# Reshaping a minibinder against hydroxypyruvate isomerase

The target, hydroxypyruvate isomerase from Gammaproteobacteria: MLMKEDILLLIEPINHFDIPGFHLTGTRQALKLIDDVSCCNLKIQYDIYHMQRMEGELTNTMTQWADKIGHLQIADNPHRGEPGTGEINYEYLFTVIENSDYNGWVGCEYKPQTTTEAGLRWMDPYR

The starting binder, 64 residues long: MREARIVTIKDFNEQVDKALKKLVEYLRKHDPNGAIAIRIVREDEGEPLYYLILPPDGKVILFR

Predicted complex (target, then binder):
């Protein structure tokens, strides 16, 4: 029997400090949901910015649950800027990820740290 | 600026629609006021086919 589907659904825990109203706010909660639903190709979108705010233990979580994570999303904490603009040691994290069982993509979702204010106006609808 | 629209679950392929319906059932039972952020991707690609928010009423908010 072969799994023929190349479509993956990624559920993403979201920190409730910035954005209230999402059911999933942590990795363990997402894992339980995947186990309970157990009907399709579900994995976690692990967003380092969100999980730094909610639970920490970034490298331990990513290595322990690498087979349940389908996508890594990055931004720095606390300002959601580019890696290297905040408190997270991305040099170390990337070393850990490269040596782990994680084979997925790493995506960027961050606010630019440039002085180009036009690039930041996309946030205006949220004020 | 990201554009959003509301779609019904039946607007996706059969596998995706079935999974989304099960997630709605889960939400209604466990957190009827919560939503789930979901990205739909091909396993070997980094760019999502869809980015969506799934509320418990099943009115999918689709982002581009």
């Amino acid at each position: 029997m072969l799994m023929k589907e190349d479509i993956l659904l990624l559920i993403e825990p979201i920190n409730h400090f910035d954005i209230p109203g999402f059911h999933l706010t942590g990795t363990r909660q997402a894992l339980k949901l995947i186990d309970d639903v157990s009907c399709c190709n579900l994995k976690i979108q692990y967003d380092i910015y969100h999980m730094q705010r909610m639970e920490g233990e970034l490298t331990n979580t990513m290595t322990q649950w690498a087979d349940k994570i389908g996508h890594l999303q990055i931004a720095d904490n606390p300002h959601r800027g580019e890696p290297g603009t905040g408190e997270i040691n991305y040099e170390y994290l990337f070393t850990v990820i490269e040596n782990s069982d994680y084979n997925g993509w790493v995506g960027c979702e961050y606010k630019p740290q440039t002085t180009t204010e036009a690039g930041l106006r996309w946030m205006d609808p949220y004020r | 600026m990201r554009e959003a629209r509301i779609v019904t679950i039946k607007d996706f392929n059969e596998q995706v629609d079935k999974a989304l319906k099960k997630l709605v059932e889960y939400l209604r039972k466990h957190d009827p006021n919560g939503a789930i952020a979901i990205r739909i991707v091909r396993e070997d690609e980094g760019e999502p086919l869809y980015y969506l928010i799934l509320p418990p009423d099943g009115k999918v908010i689709l982002f581009r």

The site combined an exposed strand with a greasy patch beside it. In the starting design, the binder's second strand and neighboring loop formed backbone hydrogen bonds with target Asp6, Leu8, Leu10 and Glu12. Its first helix lay over target Leu9, Leu33 and Val37, while the loop after that helix met target Gly21, Phe22 and His23.

All structures and outcomes here were computed, by comparing predicted complexes, and none was measured. Each variant was built on the best design so far, the working design, and judged against it.

## M1K, I36V and R39K

Relative to the starting design, these changes were predicted to leave complex formation unaffected. Binder position 1 stayed clear of the target, and Val36 still touched target Ile11. Lys39 kept the backbone bond to target Leu10 but lost arginine's salt bridges to target Glu12 and Glu109, suggesting those pairs were dispensable. The starting design remained the working design.

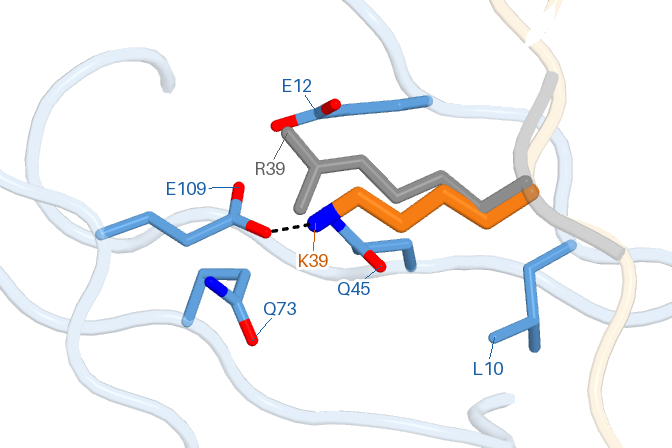
R39K near target Leu10, Glu12, Gln45 and Glu109, with the old side chain gray, the new one orange and target residues blue. The close-ups each come from a single predicted structure, whose polar contacts are dashed; only those that persist from model to model count as bonds in the text.

## D31Y, R39N and E43F

The predicted verdict on binding was much worse. Binder Tyr31 lost aspartate's hydrogen bond to target His23, and binder Leu27 slipped off that histidine too. Asn39 traded the salt bridges for a hydrogen bond to target Gln45, while Phe43 lost its packing against target Asp6. The weakened hold on His23 may have mattered, but no single change could be blamed.

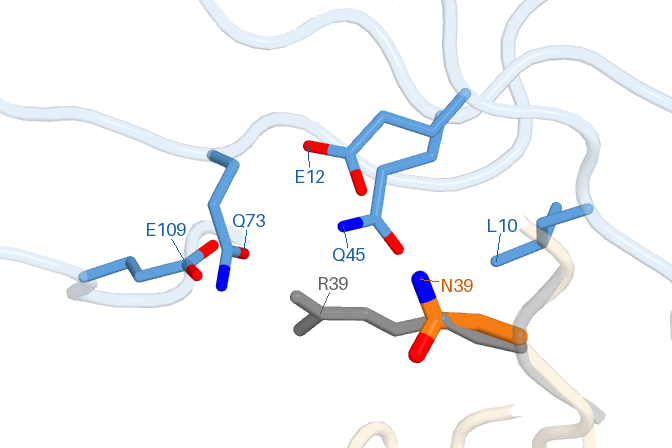
R39N among target Leu10, Glu12, Gln45 and Glu109.

## L27Y, A37W and E43H

This variant looked like a far worse binder in the prediction. It found no reliable placement on the target, so its contacts could not be read. Binder Ala37 had sat against target Ile14 and Phe22, and Leu27 against target His23; large rings may not have fit there.

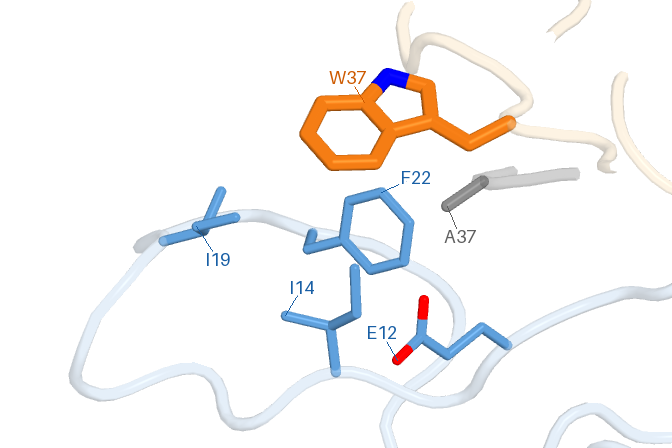
A37W with target Glu12, Ile14, Ile19 and Phe22.

## Y26D

Relative to the working design, Y26D was predicted to disfavor complex formation. The binder's helical Tyr26 had covered target Leu33, Asp36 and Val37. Aspartate reached only Leu33 and put a negative charge near target Asp36. Lost coverage and repulsion probably outweighed the new contacts binder Leu23 made with target Ile11 and Val37.

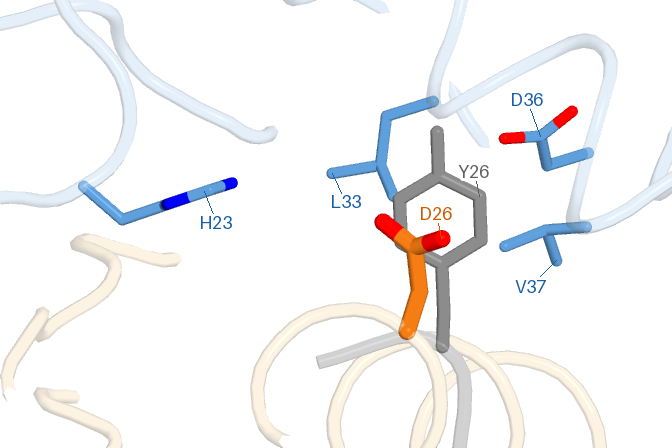
Y26D beside target Leu33, Asp36 and Val37.

## M1Q, A35G and A37P

Predicted binding held steady. Binder Gln1 only grazed target Glu117. Gly35 kept its backbone bond to target His23 but let go of target Gly21 and Phe22. Pro37 preserved alanine's contacts, including the bond to target Glu12, which proline can still accept through its carbonyl. The working design stayed unchanged.

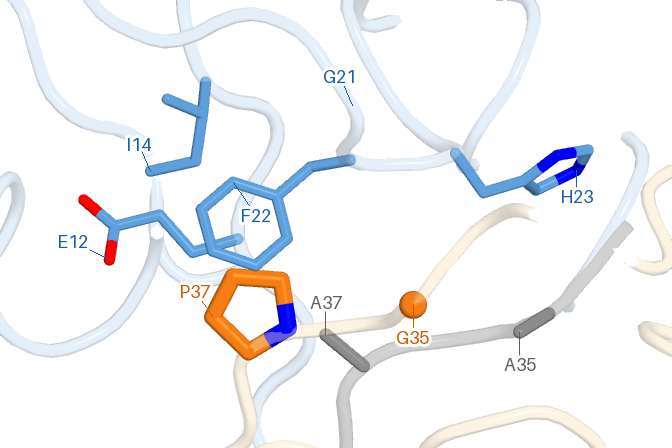
A37P and A35G with target Glu12, Ile14, Gly21, Phe22 and His23.

## L27I, A37G and R42Q

The modelled variant looked like a much poorer binder. Ile27 still met target His23, and Gln42 gained a hydrogen bond to target Glu5. Gly37, however, lost the backbone bond to target Glu12 and the snug fit against target Ile14 and Phe22. Glycine's flexibility and missing side chain plausibly loosened this end of the strand, though it was not tested alone.

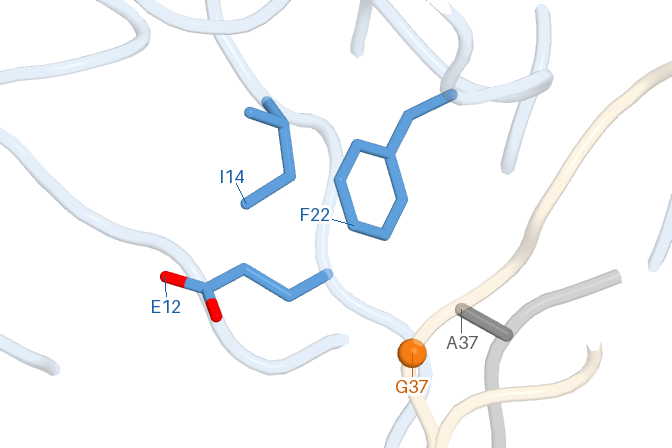
A37G near target Glu12, Ile14 and Phe22.

## I38F, E45L and G46A

Together, these changes were predicted to hinder complex formation. Binder Phe38 added target Ile11 to isoleucine's contact with target Leu9. In the loop, Leu45 kept a backbone bond to target Trp105, and Ala46 settled against that residue. These gains did not explain the decline.

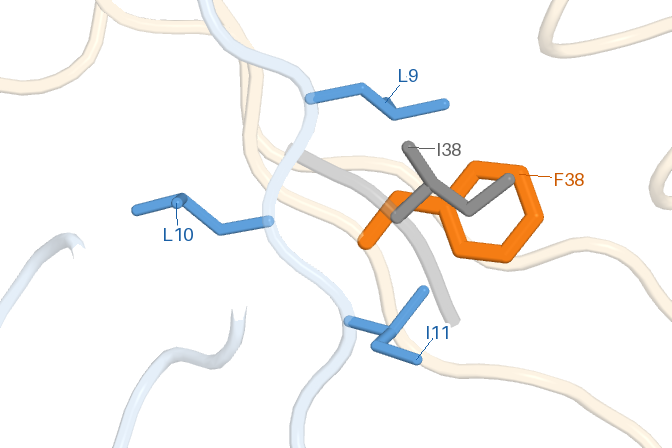
I38F against target Leu9, Leu10 and Ile11.

## L20Y, L27F and E43Y

The computed verdict on binding was far worse. Binder Leu20 had rested on target Leu9, which tyrosine only brushed. Phe27 still touched target His23, and Tyr43 kept its contacts with target Asp6 and Leu8. Bulky rings may have seated the helix poorly, but the contacts accounted for little of so large a drop.

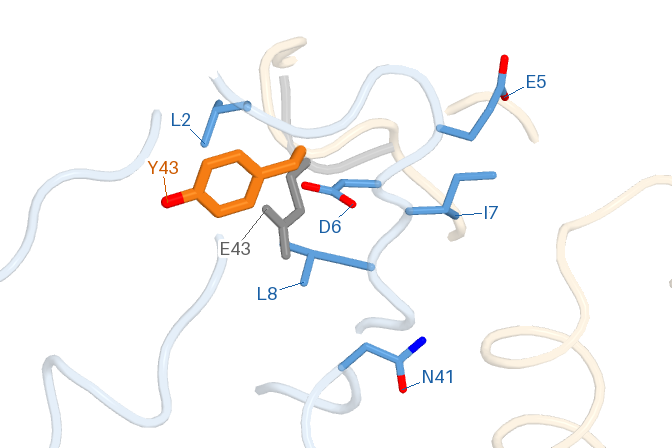
E43Y near target Glu5, Asp6, Leu8 and Asn41.

## L20V, R42D and E45Q

This variant looked like a worse binder in the model. The shorter Val20 no longer reached target Leu9, Gln45 lost the backbone bond to target Trp105, and Asp42 remained peripheral. Binder Leu23, Ala37 and Val41 also lost hold of target Leu42, Ile14 and Leu8, respectively, suggesting a generally looser fit.

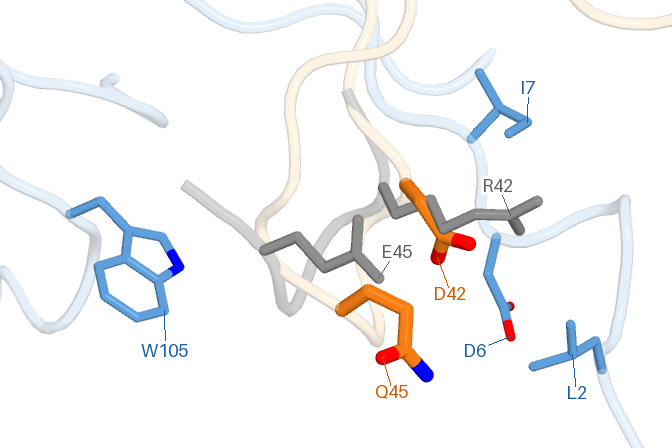
R42D and E45Q with target Asp6, Ile7 and Trp105.

## A35F, E43H and L49I

Relative to the working design, predicted complex formation was about the same. Binder Phe35 kept alanine's contacts and also reached target Met123. His43 held the backbone bond to target Asp6 but left target Leu8, and Ile49 only skimmed target Ile7. Tolerance of E43H here cast suspicion on its earlier companions, L27Y and A37W. Nothing was carried forward.

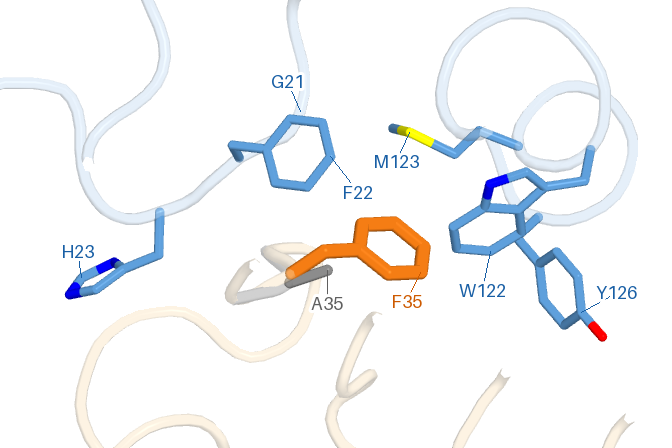
A35F near target Phe22, His23 and Met123, with the old binder laid onto the new pose.

## I36L, V41E and G46R

Predicted binding improved. Binder Leu36 moved from target Ile11 to target His23, Leu24 and Leu33, a largely nonpolar patch suited to its longer reach. Glu41 kept valine's contacts with target Leu8 and Leu10, while Arg46 lay against target Trp105, an aromatic partner of the kind arginine often favors.

Elsewhere, binder Arg39 reached target His71, Ile40 met target Leu9, and Tyr51 hydrogen-bonded to target Glu12. The credit could not be divided, and all three changes entered the working design.

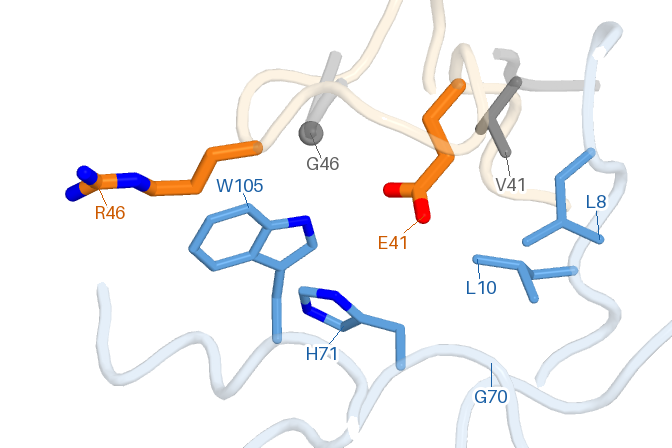
V41E and G46R with target Leu8, Leu10, His71 and Trp105.

## Y26R, E43R and E45N

The modelled variant looked like a far worse binder than the new working design. Binder Arg26 bonded to the backbone of target Asp36 but uncovered target Leu33. Arg43 escaped the like charge of target Glu5 only to meet that of target Lys43. Asn45 lost the bond to target Trp105, and binder Leu36 left target His23. Any of these could have contributed.

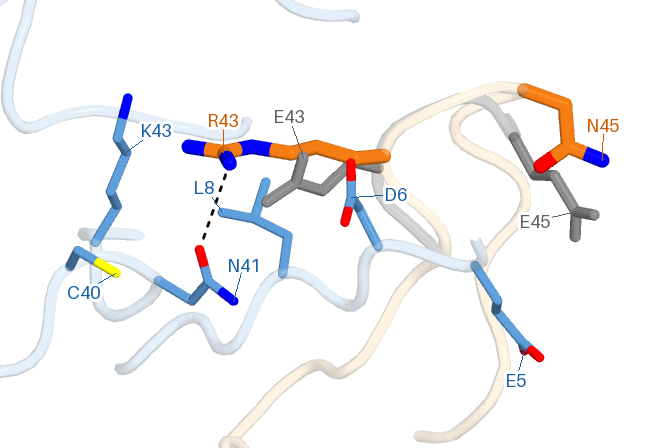
E43R and E45N with target Glu5, Asp6, Asn41 and Lys43.

## N13P

Relative to the working design, N13P was predicted to favor complex formation. Binder Asn13 had only grazed target Ile7, and proline made no lasting contact, so direct contacts did not explain the gain. Proline may have stiffened the loop leading into the helix. The change joined the working design.

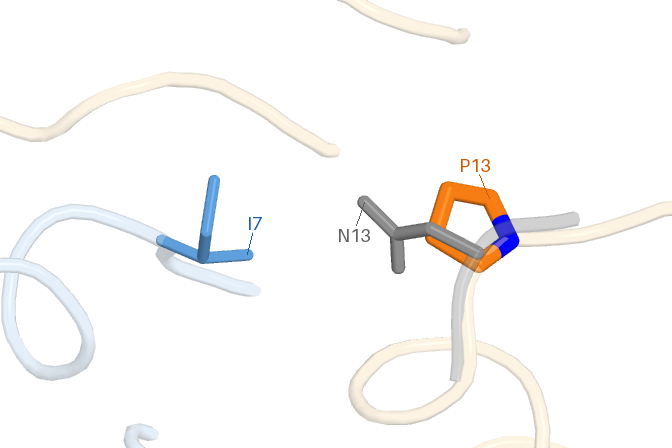
N13P near target Ile7.

## A35P

The computed binding verdict was steady. Binder Pro35 retained the contact with target Phe22 and the backbone bond to target His23. Lacking an amide hydrogen, it gave up the bond to target Gly21, apparently at little cost. The working design kept alanine.

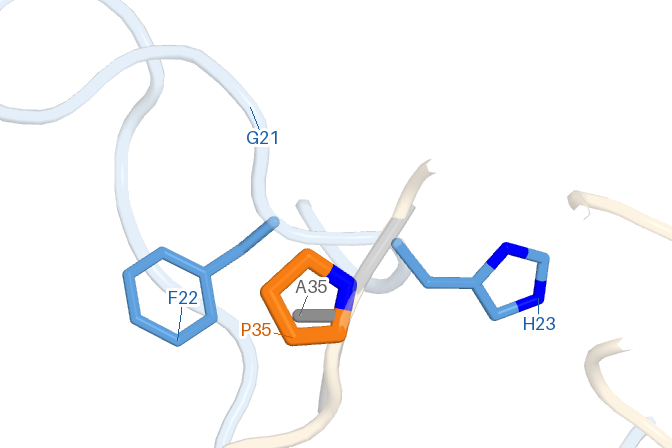
A35P beside target Gly21, Phe22 and His23.

## Y26D, K29R and A37S

In the prediction, this variant looked like a much worse binder. Binder Asp26 again abandoned target Val37 and sat near the like charge of target Asp36. Arg29 made no lasting contact, and Ser37 lost target Ile14. The helix's contacts also shifted, and binder Tyr51 lost its bond to target Glu12. Y26D had already hurt alone, so it probably explained part of the drop.

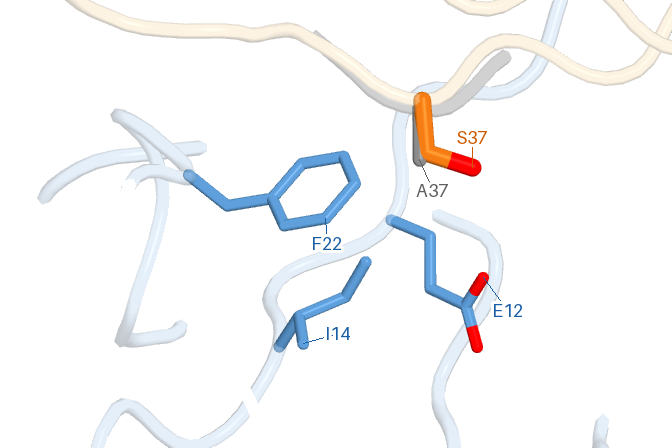
A37S with target Glu12, Ile14 and Phe22.

## P32S, A35P and A37S

Relative to the working design, these changes were predicted to leave complex formation unaffected. Binder Ser32 took over the hydrogen bond to target His23 from Asp31, and Pro35 behaved as before. This time Ser37 kept target Ile14 and Phe22 and added a hydrogen bond to target Glu12, so serine could evidently fit. None of the changes was kept.

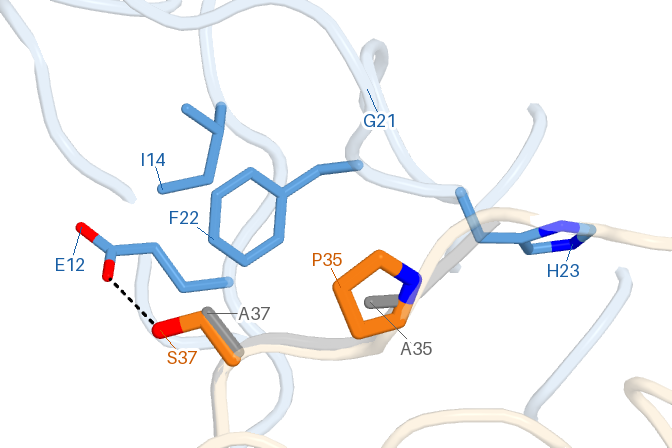
A37S and A35P with target Glu12, Ile14, Gly21, Phe22 and His23.

## The final design

The best design carried N13P, I36L, V41E and G46R. It was predicted to bind better than the starting design, with a confidently modelled interface.

Its sequence: MREARIVTIKDFPEQVDKALKKLVEYLRKHDPNGALAIRIEREDEREPLYYLILPPDGKVILFR

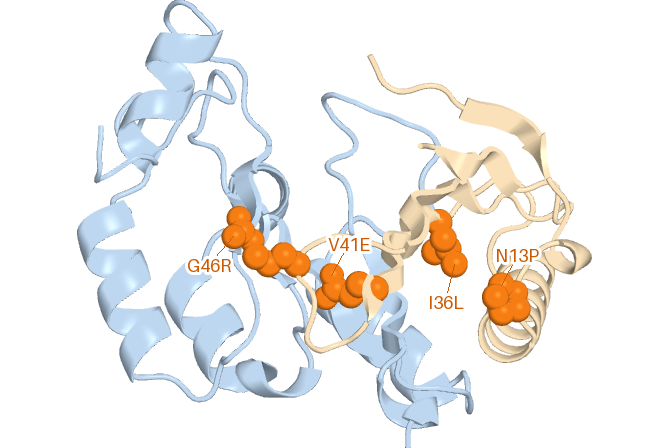
The final complex, with the target pale blue, the binder pale orange and the side chains that differ from the start as orange spheres.

## What this target wants from a binder

The predictions favored an intact backbone pairing from binder positions 37, 39, 41 and 43 to target Glu12, Leu10, Leu8 and Asp6. Binder position 37 suited a compact side chain against target Ile14 and Phe22: alanine, proline or serine fit, whereas glycine and tryptophan appeared only in much poorer variants. The salt bridges from binder position 39 seemed optional, and position 35 accepted very different shapes.

On the binder's helix, the predictions favored Tyr26 covering target Leu33 and Val37, with aspartate there the clearest thing to avoid. Leucines at binder positions 20 and 27 looked safest, though their replacements always came with other changes. Every variant that held its ground also kept a side-chain hydrogen bond to target His23, from binder Asp31 or Ser32.

The predicted gains came from Pro13 in the loop before the binder's helix and, as a group, from Leu36 on the patch around target Leu24, Glu41 along the strand and Arg46 against target Trp105.